# A minibinder against D-malate degradation protein R

## The starting design

The target was D-malate degradation protein R from Pseudomonadota, possibly a single domain of it. All structures were computed, and each effect described here rests on a model's assessment of the interface, not on an experiment.

Target sequence: MSELKQLETFVAVVGLGSLSAAARQLGVVPAMVGRRLDALEERLGVRLLVRTTRSVAPTQEGEAFYEDCQRILAI

Starting binder: PSPEEEERILKERVRAAAEHSERMARLTRVRAREVAEGIGAEGMTEEEREALAERLASLARRYRNARLLFLDILAQ

Computed backbone of the complex, before any changes:
């Protein structure tokens, strides 16, 4: 699995506020989005997102990492 | 920019992110050691110093893990 795709997936989820919306934008099933986010969080050893039944939002660590990803992806 | 130049620019940015992560990991490990030794932690109990030092060590590991992730991207 490409690590770059994990970054792109994380950015999409934060920017759209929704795993389903990110899945549609990326052309993958929602389960793939979930797997990429899980792999990223496990790799970094930190929780990047807080998920409730109704929403998803970044943690403080997630906000900081999002800024790193934006610089890398020029977004 | 051409696809070739876009890839080069992307890798430059990833390399910069890896270097930043390495520097932050190093600085954070130093701070964790200082706190554990009581430097700049006056007024804290030994238990409080140990907890803070562990949180700093955990943060340093996060920076190290981010660096490793970025290096893997560069290797692709």

The 76-residue binder met the target with two helices. On helix 1, Leu10, Arg13, Val14 and Ala17 gathered around target Ile72. Helix 2 ran from target Val46 and Glu61, past Leu44 and Arg43, to a patch formed by the target's Glu3, Leu4 and Leu7. Each variant was made from the working design, the best one up to that point. All mutations were in the binder.

## Around target Glu3, Arg43 and Ile72

Variant 1 was Leu10→Tyr + Val14→Ile + Leu69→Ser. Leu10 and Val14 had rested on target Ile72, and Leu69 on target Glu3 and Arg43. The combination was predicted to destabilize the complex severely, and no reliable pose emerged. Serine may have been too small to cover Leu69's patch, or tyrosine too bulky beside target Ile72.

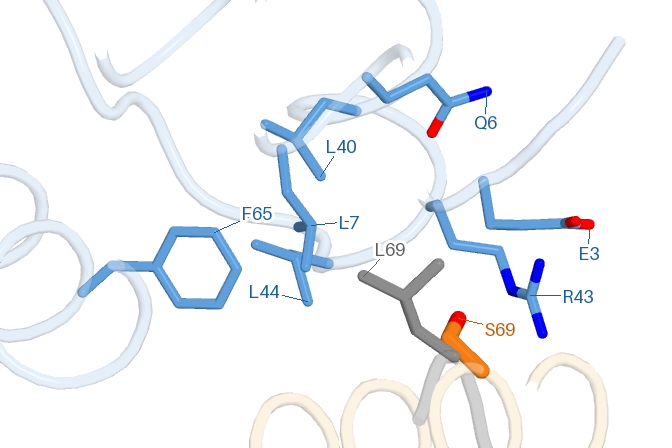
Leu69→Ser overlaid on the earlier pose near target Glu3, Arg43 and Leu44, with the old side chain gray, the new one orange and target residues blue. These views use one predicted model apiece and draw its polar contacts as dashes; a bond that most other predictions lack is treated as absent in the text.

Variant 2, Arg13→Ser + Phe70→Leu + Ile73→Met, replaced side chains that touched the target's Ile72 and Ala74 (Arg13), Phe65 and Ile72 (Phe70), and Glu3, Leu4 and Leu7 (Ile73). The calculation strongly disfavored it and could not place the binder with confidence. Shrinking two neighbors of target Ile72 may have left that residue poorly covered.

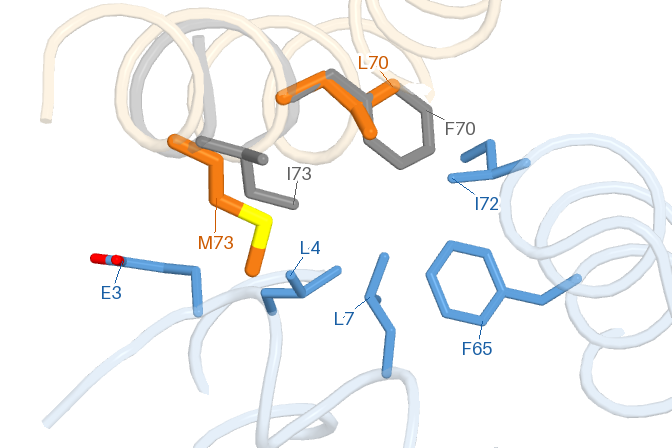
Ile73→Met and Phe70→Leu overlaid on the earlier pose, with target Leu4, Leu7, Phe65 and Ile72.

Variant 3 combined Ala66→Met + Asp72→Gln + Ile73→Thr. Ala66 had grazed target Leu44, Asp72 formed a salt bridge with target Arg43 despite the like charge of Glu3 nearby, and Ile73 lay on the target's leucines. By the model, it was far less likely to bind, with no dependable pose. Losing both the charge pair and some nonpolar surface was a plausible cause.

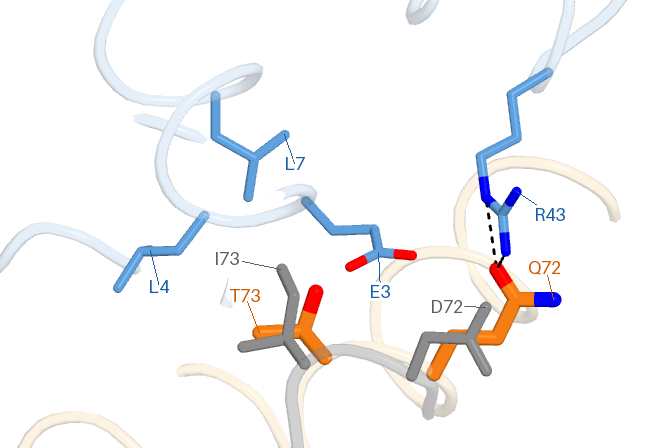
Ile73→Thr and Asp72→Gln beside target Glu3, Leu4, Leu7 and Arg43.

Variant 4, Leu69→Val + Phe70→Leu + Asp72→Leu, altered both of those side chains that lay against target Arg43 and the ring on target Phe65 and Ile72. The prediction was a large destabilization and an uncertain pose. All the replacements were hydrophobic, so reach and charge pairing probably mattered more than greasiness alone.

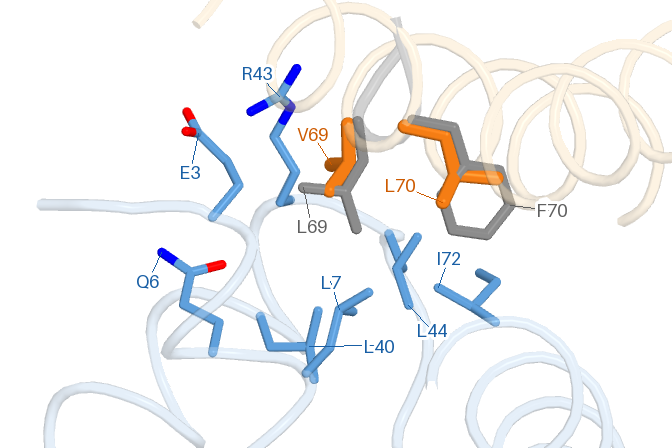
Leu69→Val and Phe70→Leu overlaid on the earlier pose, near target Glu3, Arg43 and Ile72.

Variant 5 was Asn65→Tyr + Ile73→Asn + Gln76→Leu. Asn65 had hydrogen-bonded to the backbone of target Leu44, Ile73 covered target Leu4 and Leu7, and Gln76 only brushed target Glu3. It was heavily disfavored, and the model found no convincing placement. Tyrosine could hardly reproduce the short amide's bond, and asparagine likely suited the target's leucines poorly.

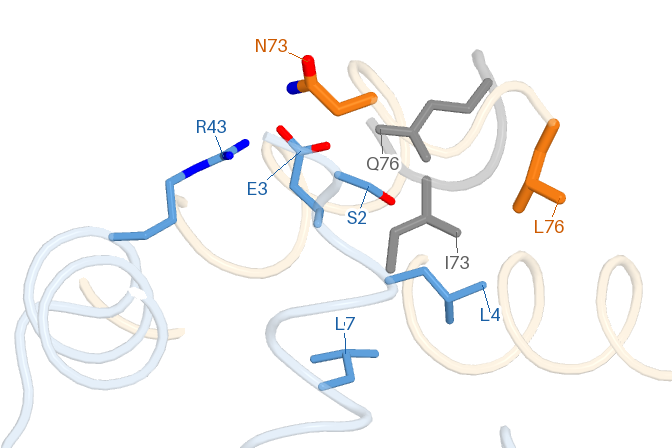
Ile73→Asn and Gln76→Leu overlaid on the earlier pose, beside target Glu3, Leu4 and Leu7.

## Around target Val46, Gln60 and Glu61

Variant 6 introduced Val14→Leu + Glu46→Asp + Arg62→Met. Val14 had touched target Ile72, Glu46 made no lasting contact, and Arg62 lay against target Val46 and Glu61. This was predicted to stabilize the complex greatly and became the working design.

Leu14 stayed on target Ile72, Asp46 remained outside the interface, and Met62 extended its position's contacts to target Ala64 and Phe65. Nearby, Arg55 met target Gln60, while Ser58 hydrogen-bonded to target Glu61 and Leu59 leaned on it. A flexible, uncharged side chain may have let helix 2 settle into this largely nonpolar hollow, though Met62 was not tested alone.

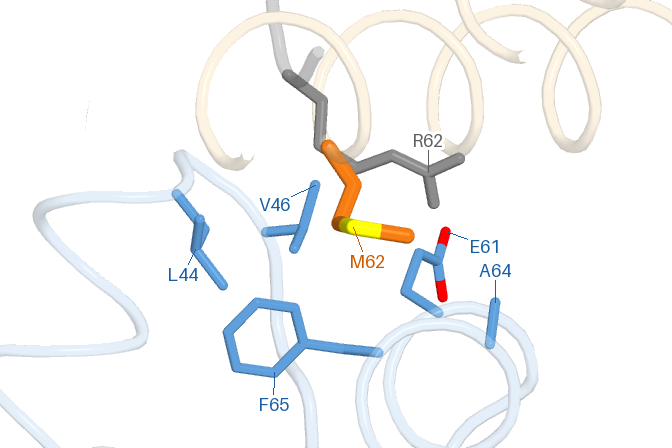
Arg62→Met among target Leu44, Val46, Glu61, Ala64 and Phe65.

Variant 7 was Arg55→Val + Arg61→Glu + Met62→Phe. Arg55 had contacted target Gln60, Arg61 hydrogen-bonded to the backbone of target Gly45, and Met62 occupied the hollow. The calculation disfavored it. Phe62 still sat among the target's Leu44, Val46, Glu61 and Phe65, but Val55 lost touch and Glu61 of the binder only skimmed target Leu44. A carboxylate cannot donate a hydrogen bond as arginine does, which may explain part of the loss.

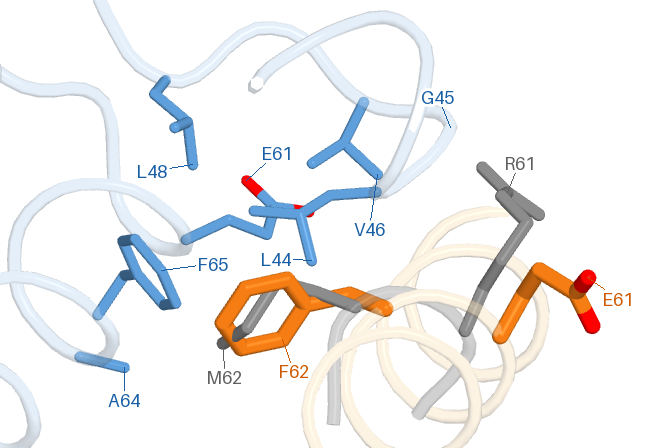
Met62→Phe and Arg61→Glu near target Leu44, Gly45, Val46 and Phe65.

In variant 8, Leu14→Ala + Ala16→Pro + Leu59→Phe, the old residues had touched target Ile72, nothing consistently, and target Glu61, respectively. The result was less likely to bind, by the model. Phe59 spanned target Gln60 and Glu61, but Ala14 no longer reached target Ile72. That gap, or proline's tendency to disrupt a helix, could have been responsible.

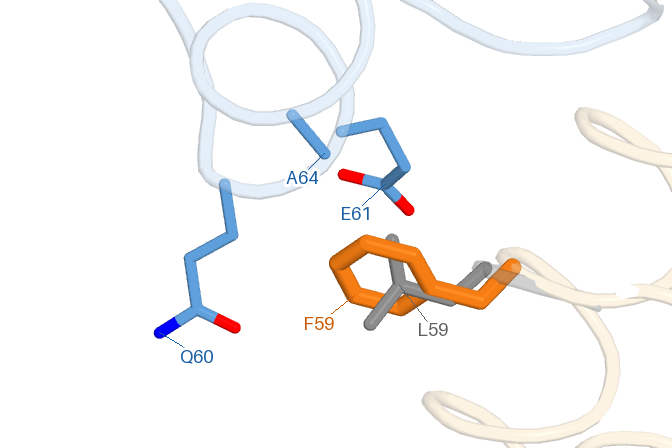
Leu59→Phe beside target Gln60, Glu61 and Ala64.

## The target's chain ends

Variant 9 carried Leu14→Tyr + Leu68→Phe + Ile73→Phe. Leu14 had lain on target Ile72, Leu68's backbone hydrogen-bonded to target Arg43, and Ile73 touched target Glu3. Together they were predicted to destabilize the complex. Tyr14 moved to target Leu73, Phe73 moved to target Met1, and position 68 lost its bond. The rings seemed too large for the original sites.

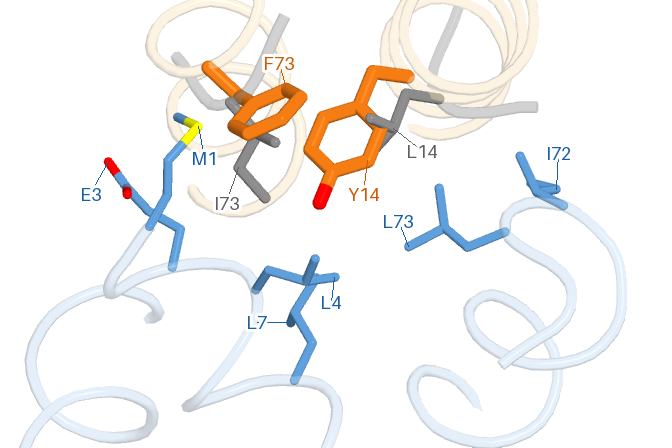
Ile73→Phe and Leu14→Tyr with target Met1, Glu3, Ile72 and Leu73.

Variant 10 was Arg13→Asn + Ala32→Ser + Leu59→Phe. Arg13 had rested on target Ile72 and Ala74, Ala32 was away from the interface, and Leu59 touched target Glu61. The calculation favored it, and it became the working design.

Asn13 hydrogen-bonded to the backbone of the target's Arg71, Ile72 and Ala74, a role suited to a small amide at a helix end. Glu6 and Ile9 now reached target Ile75. Phe59 again covered target Gln60 and Glu61, Ser32 made no steady contact, and Met62 slipped off target Phe65. Either Asn13 or Phe59 could have supplied the gain.

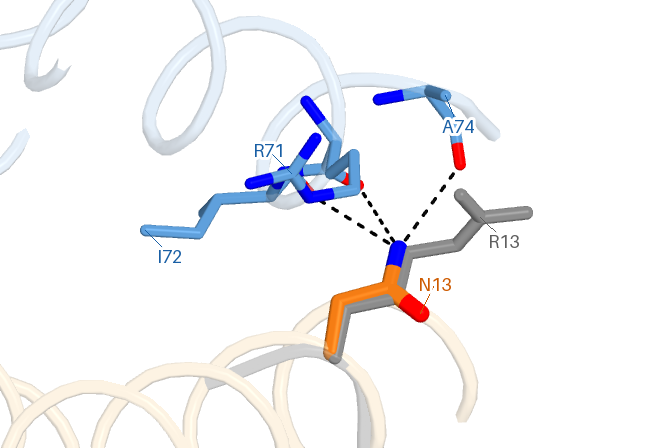
Arg13→Asn next to target Arg71, Ile72 and Ala74.

## Around target Leu44 and Phe65

Variant 11, Ile9→Met + Asn65→Asp + Leu69→Lys, changed the contacts with target Ile75, the target Leu44 backbone, and target Glu3 and Arg43, in that order. By the model, binding became far less likely, and no trustworthy pose remained. Aspartate lacks asparagine's hydrogen-bond donor, and lysine would have brought a positive charge close to target Arg43. Either may have hurt.

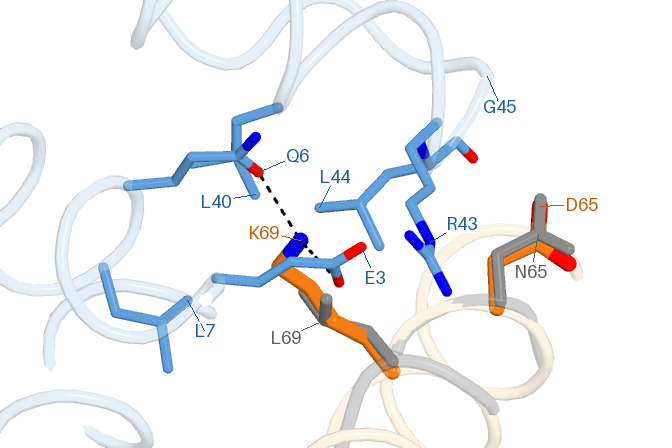
Leu69→Lys and Asn65→Asp near target Glu3, Arg43, Leu44 and Gly45.

Variant 12 was His20→Gln + Phe59→Glu + Ala66→Val. His20 had lightly touched target Asp68 and Arg71, Phe59 covered target Gln60 and Glu61, and Ala66 sat against target Phe65. A large destabilization was predicted. Gln20 and Glu59 held no contacts, Val66 met target Leu44 and Phe65, and the hydrogen bonds from Ser58 and Arg61 disappeared. Glu59 was probably repelled by target Glu61, and valine may have propped the helix away.

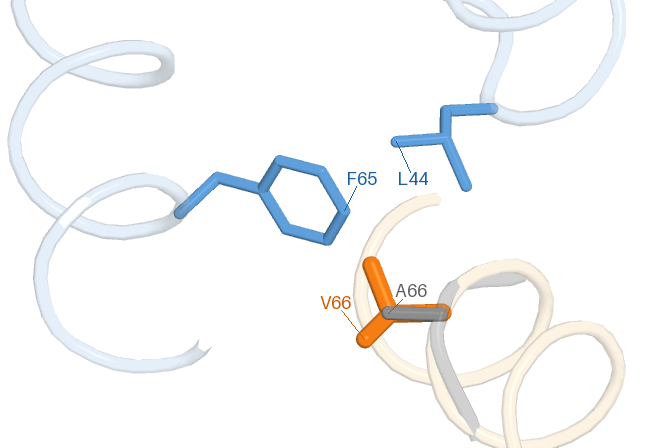
Ala66→Val beside target Leu44 and Phe65.

Variant 13 combined Leu10→Asn + Asn65→Tyr + Phe70→Tyr. Leu10 had touched target Leu4 and Ile72, Asn65 bonded to the target Leu44 backbone, and Phe70 lay among target Leu7, Phe65 and Ile72. The model strongly disfavored it. Asn10 scarcely reached the target, and Tyr65 kept its contact but lost the bond. Tyr70 gained a hydrogen bond to target Asp68 while leaving target Leu7. The new bond apparently could not offset these losses.

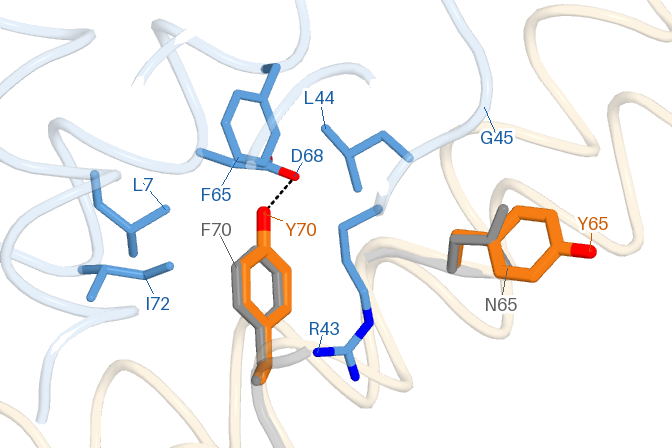
Phe70→Tyr and Asn65→Tyr with target Leu7, Leu44, Phe65, Asp68 and Ile72.

## The flanks of the interface

Variant 14 was Arg55→Thr + Leu69→Trp + Gln76→Arg. Arg55 had hydrogen-bonded to target Gln60, Leu69 lay on target Glu3 and Arg43, and Gln76 grazed target Met1. Predicted stability was about unchanged, and the working design stayed. Trp69 spread onto the target's Gln6, Leu7 and Leu40, and Arg76 formed a salt bridge with target Glu3. These gains may have been canceled as Thr55 nearly left target Gln60 and Leu10, Ala66 and Phe70 lost contacts.

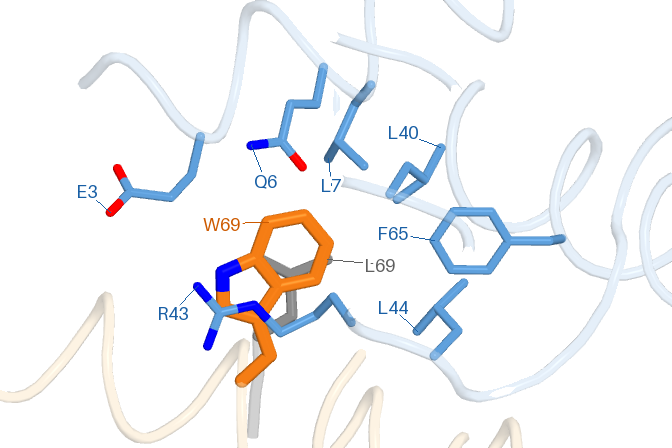
Leu69→Trp among target Glu3, Gln6, Leu7, Leu40 and Arg43.

Variant 15, Asn13→Arg + Leu27→Ile + Arg55→Ser, replaced the amide bonded to the target backbone around Ile72, a residue outside the interface, and the partner of target Gln60. The calculation was essentially indifferent, so nothing was carried forward. Arg13 returned to target Ile72 and Ala74 without the hydrogen bonds, Ile27 stayed clear, and Ser55 hardly touched target Gln60. This suggested that neither Asn13 nor Arg55 was essential, and pointed tentatively to Phe59 for variant 10's gain.

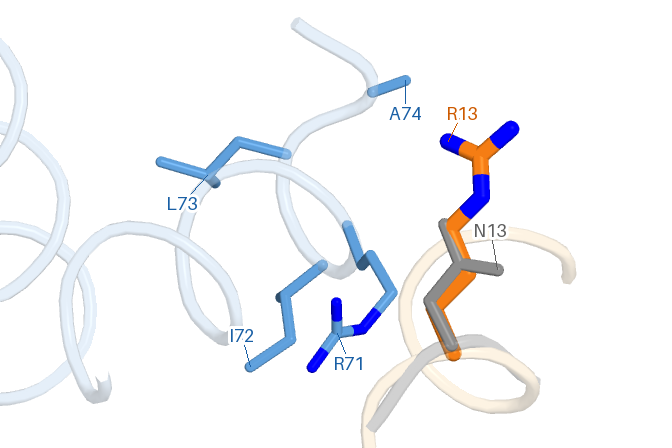
Asn13→Arg beside target Arg71, Ile72, Leu73 and Ala74.

Variant 16 was Ala57→Ile + Phe59→Leu + Met62→Phe. Ala57 had no steady contact, Phe59 covered target Gln60 and Glu61, and Met62 touched target Leu44, Val46 and Glu61. It was less likely to bind, by the model. Ile57 made no contact and Leu59 only a faint one. Phe62 added target Phe65, but Ser58 and Arg61 lost their hydrogen bonds. The smaller residue at 59, the rigid ring at 62, or both may have unseated this stretch.

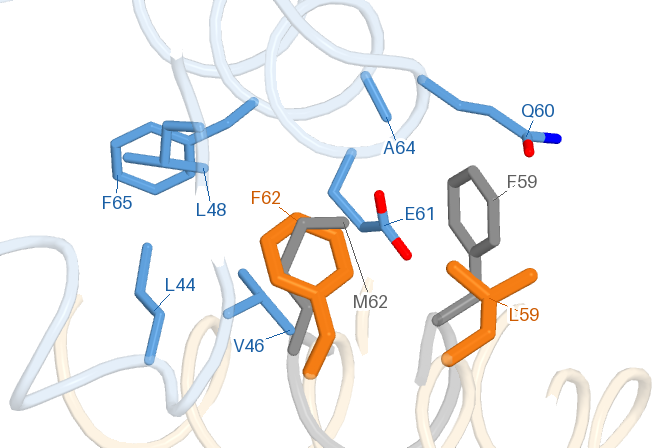
Met62→Phe and Phe59→Leu near target Val46, Gln60, Glu61 and Phe65.

## The final design

The best design was variant 10, which carried Arg13→Asn + Val14→Leu + Ala32→Ser + Glu46→Asp + Leu59→Phe + Arg62→Met. Its interface was modelled with confidence, and the calculation favored it far above the start.

Final binder: PSPEEEERILKENLRAAAEHSERMARLTRVRSREVAEGIGAEGMTDEEREALAERLASFARMYRNARLLFLDILAQ

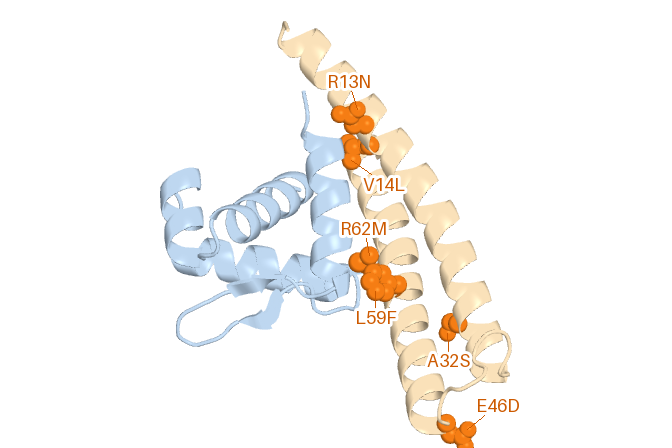
The final complex, with the target pale blue, the binder pale orange and the side chains that differ from the start as orange spheres.

## What this target wants

Mutations were always tested in groups, so each preference is an inference. The predictions favored nonpolar cover for the target's Leu4, Leu7, Phe65 and Ile72, supplied by binder Leu10, Leu14, Phe70 and Ile73. Further along helix 2, they favored Phe59 over target Gln60 and Glu61, flexible Met62 beside target Val46, and small Ala66 against target Phe65. Position 69 appeared to need a large hydrophobic residue, leucine or tryptophan.

The favored designs also kept polar anchors: Ser58 to target Glu61, Arg61 and Asn65 to the backbone of target Gly45 and Leu44, and Asp72 to target Arg43. Position 13 tolerated asparagine or arginine, and position 55 tolerated small polar residues.

The predictions argued against polar residues at binder positions 10 and 73, small or charged ones at 69, acids at 59, 61 and 65, rings at 14, 62, 65 and 73, and proline within helix 1.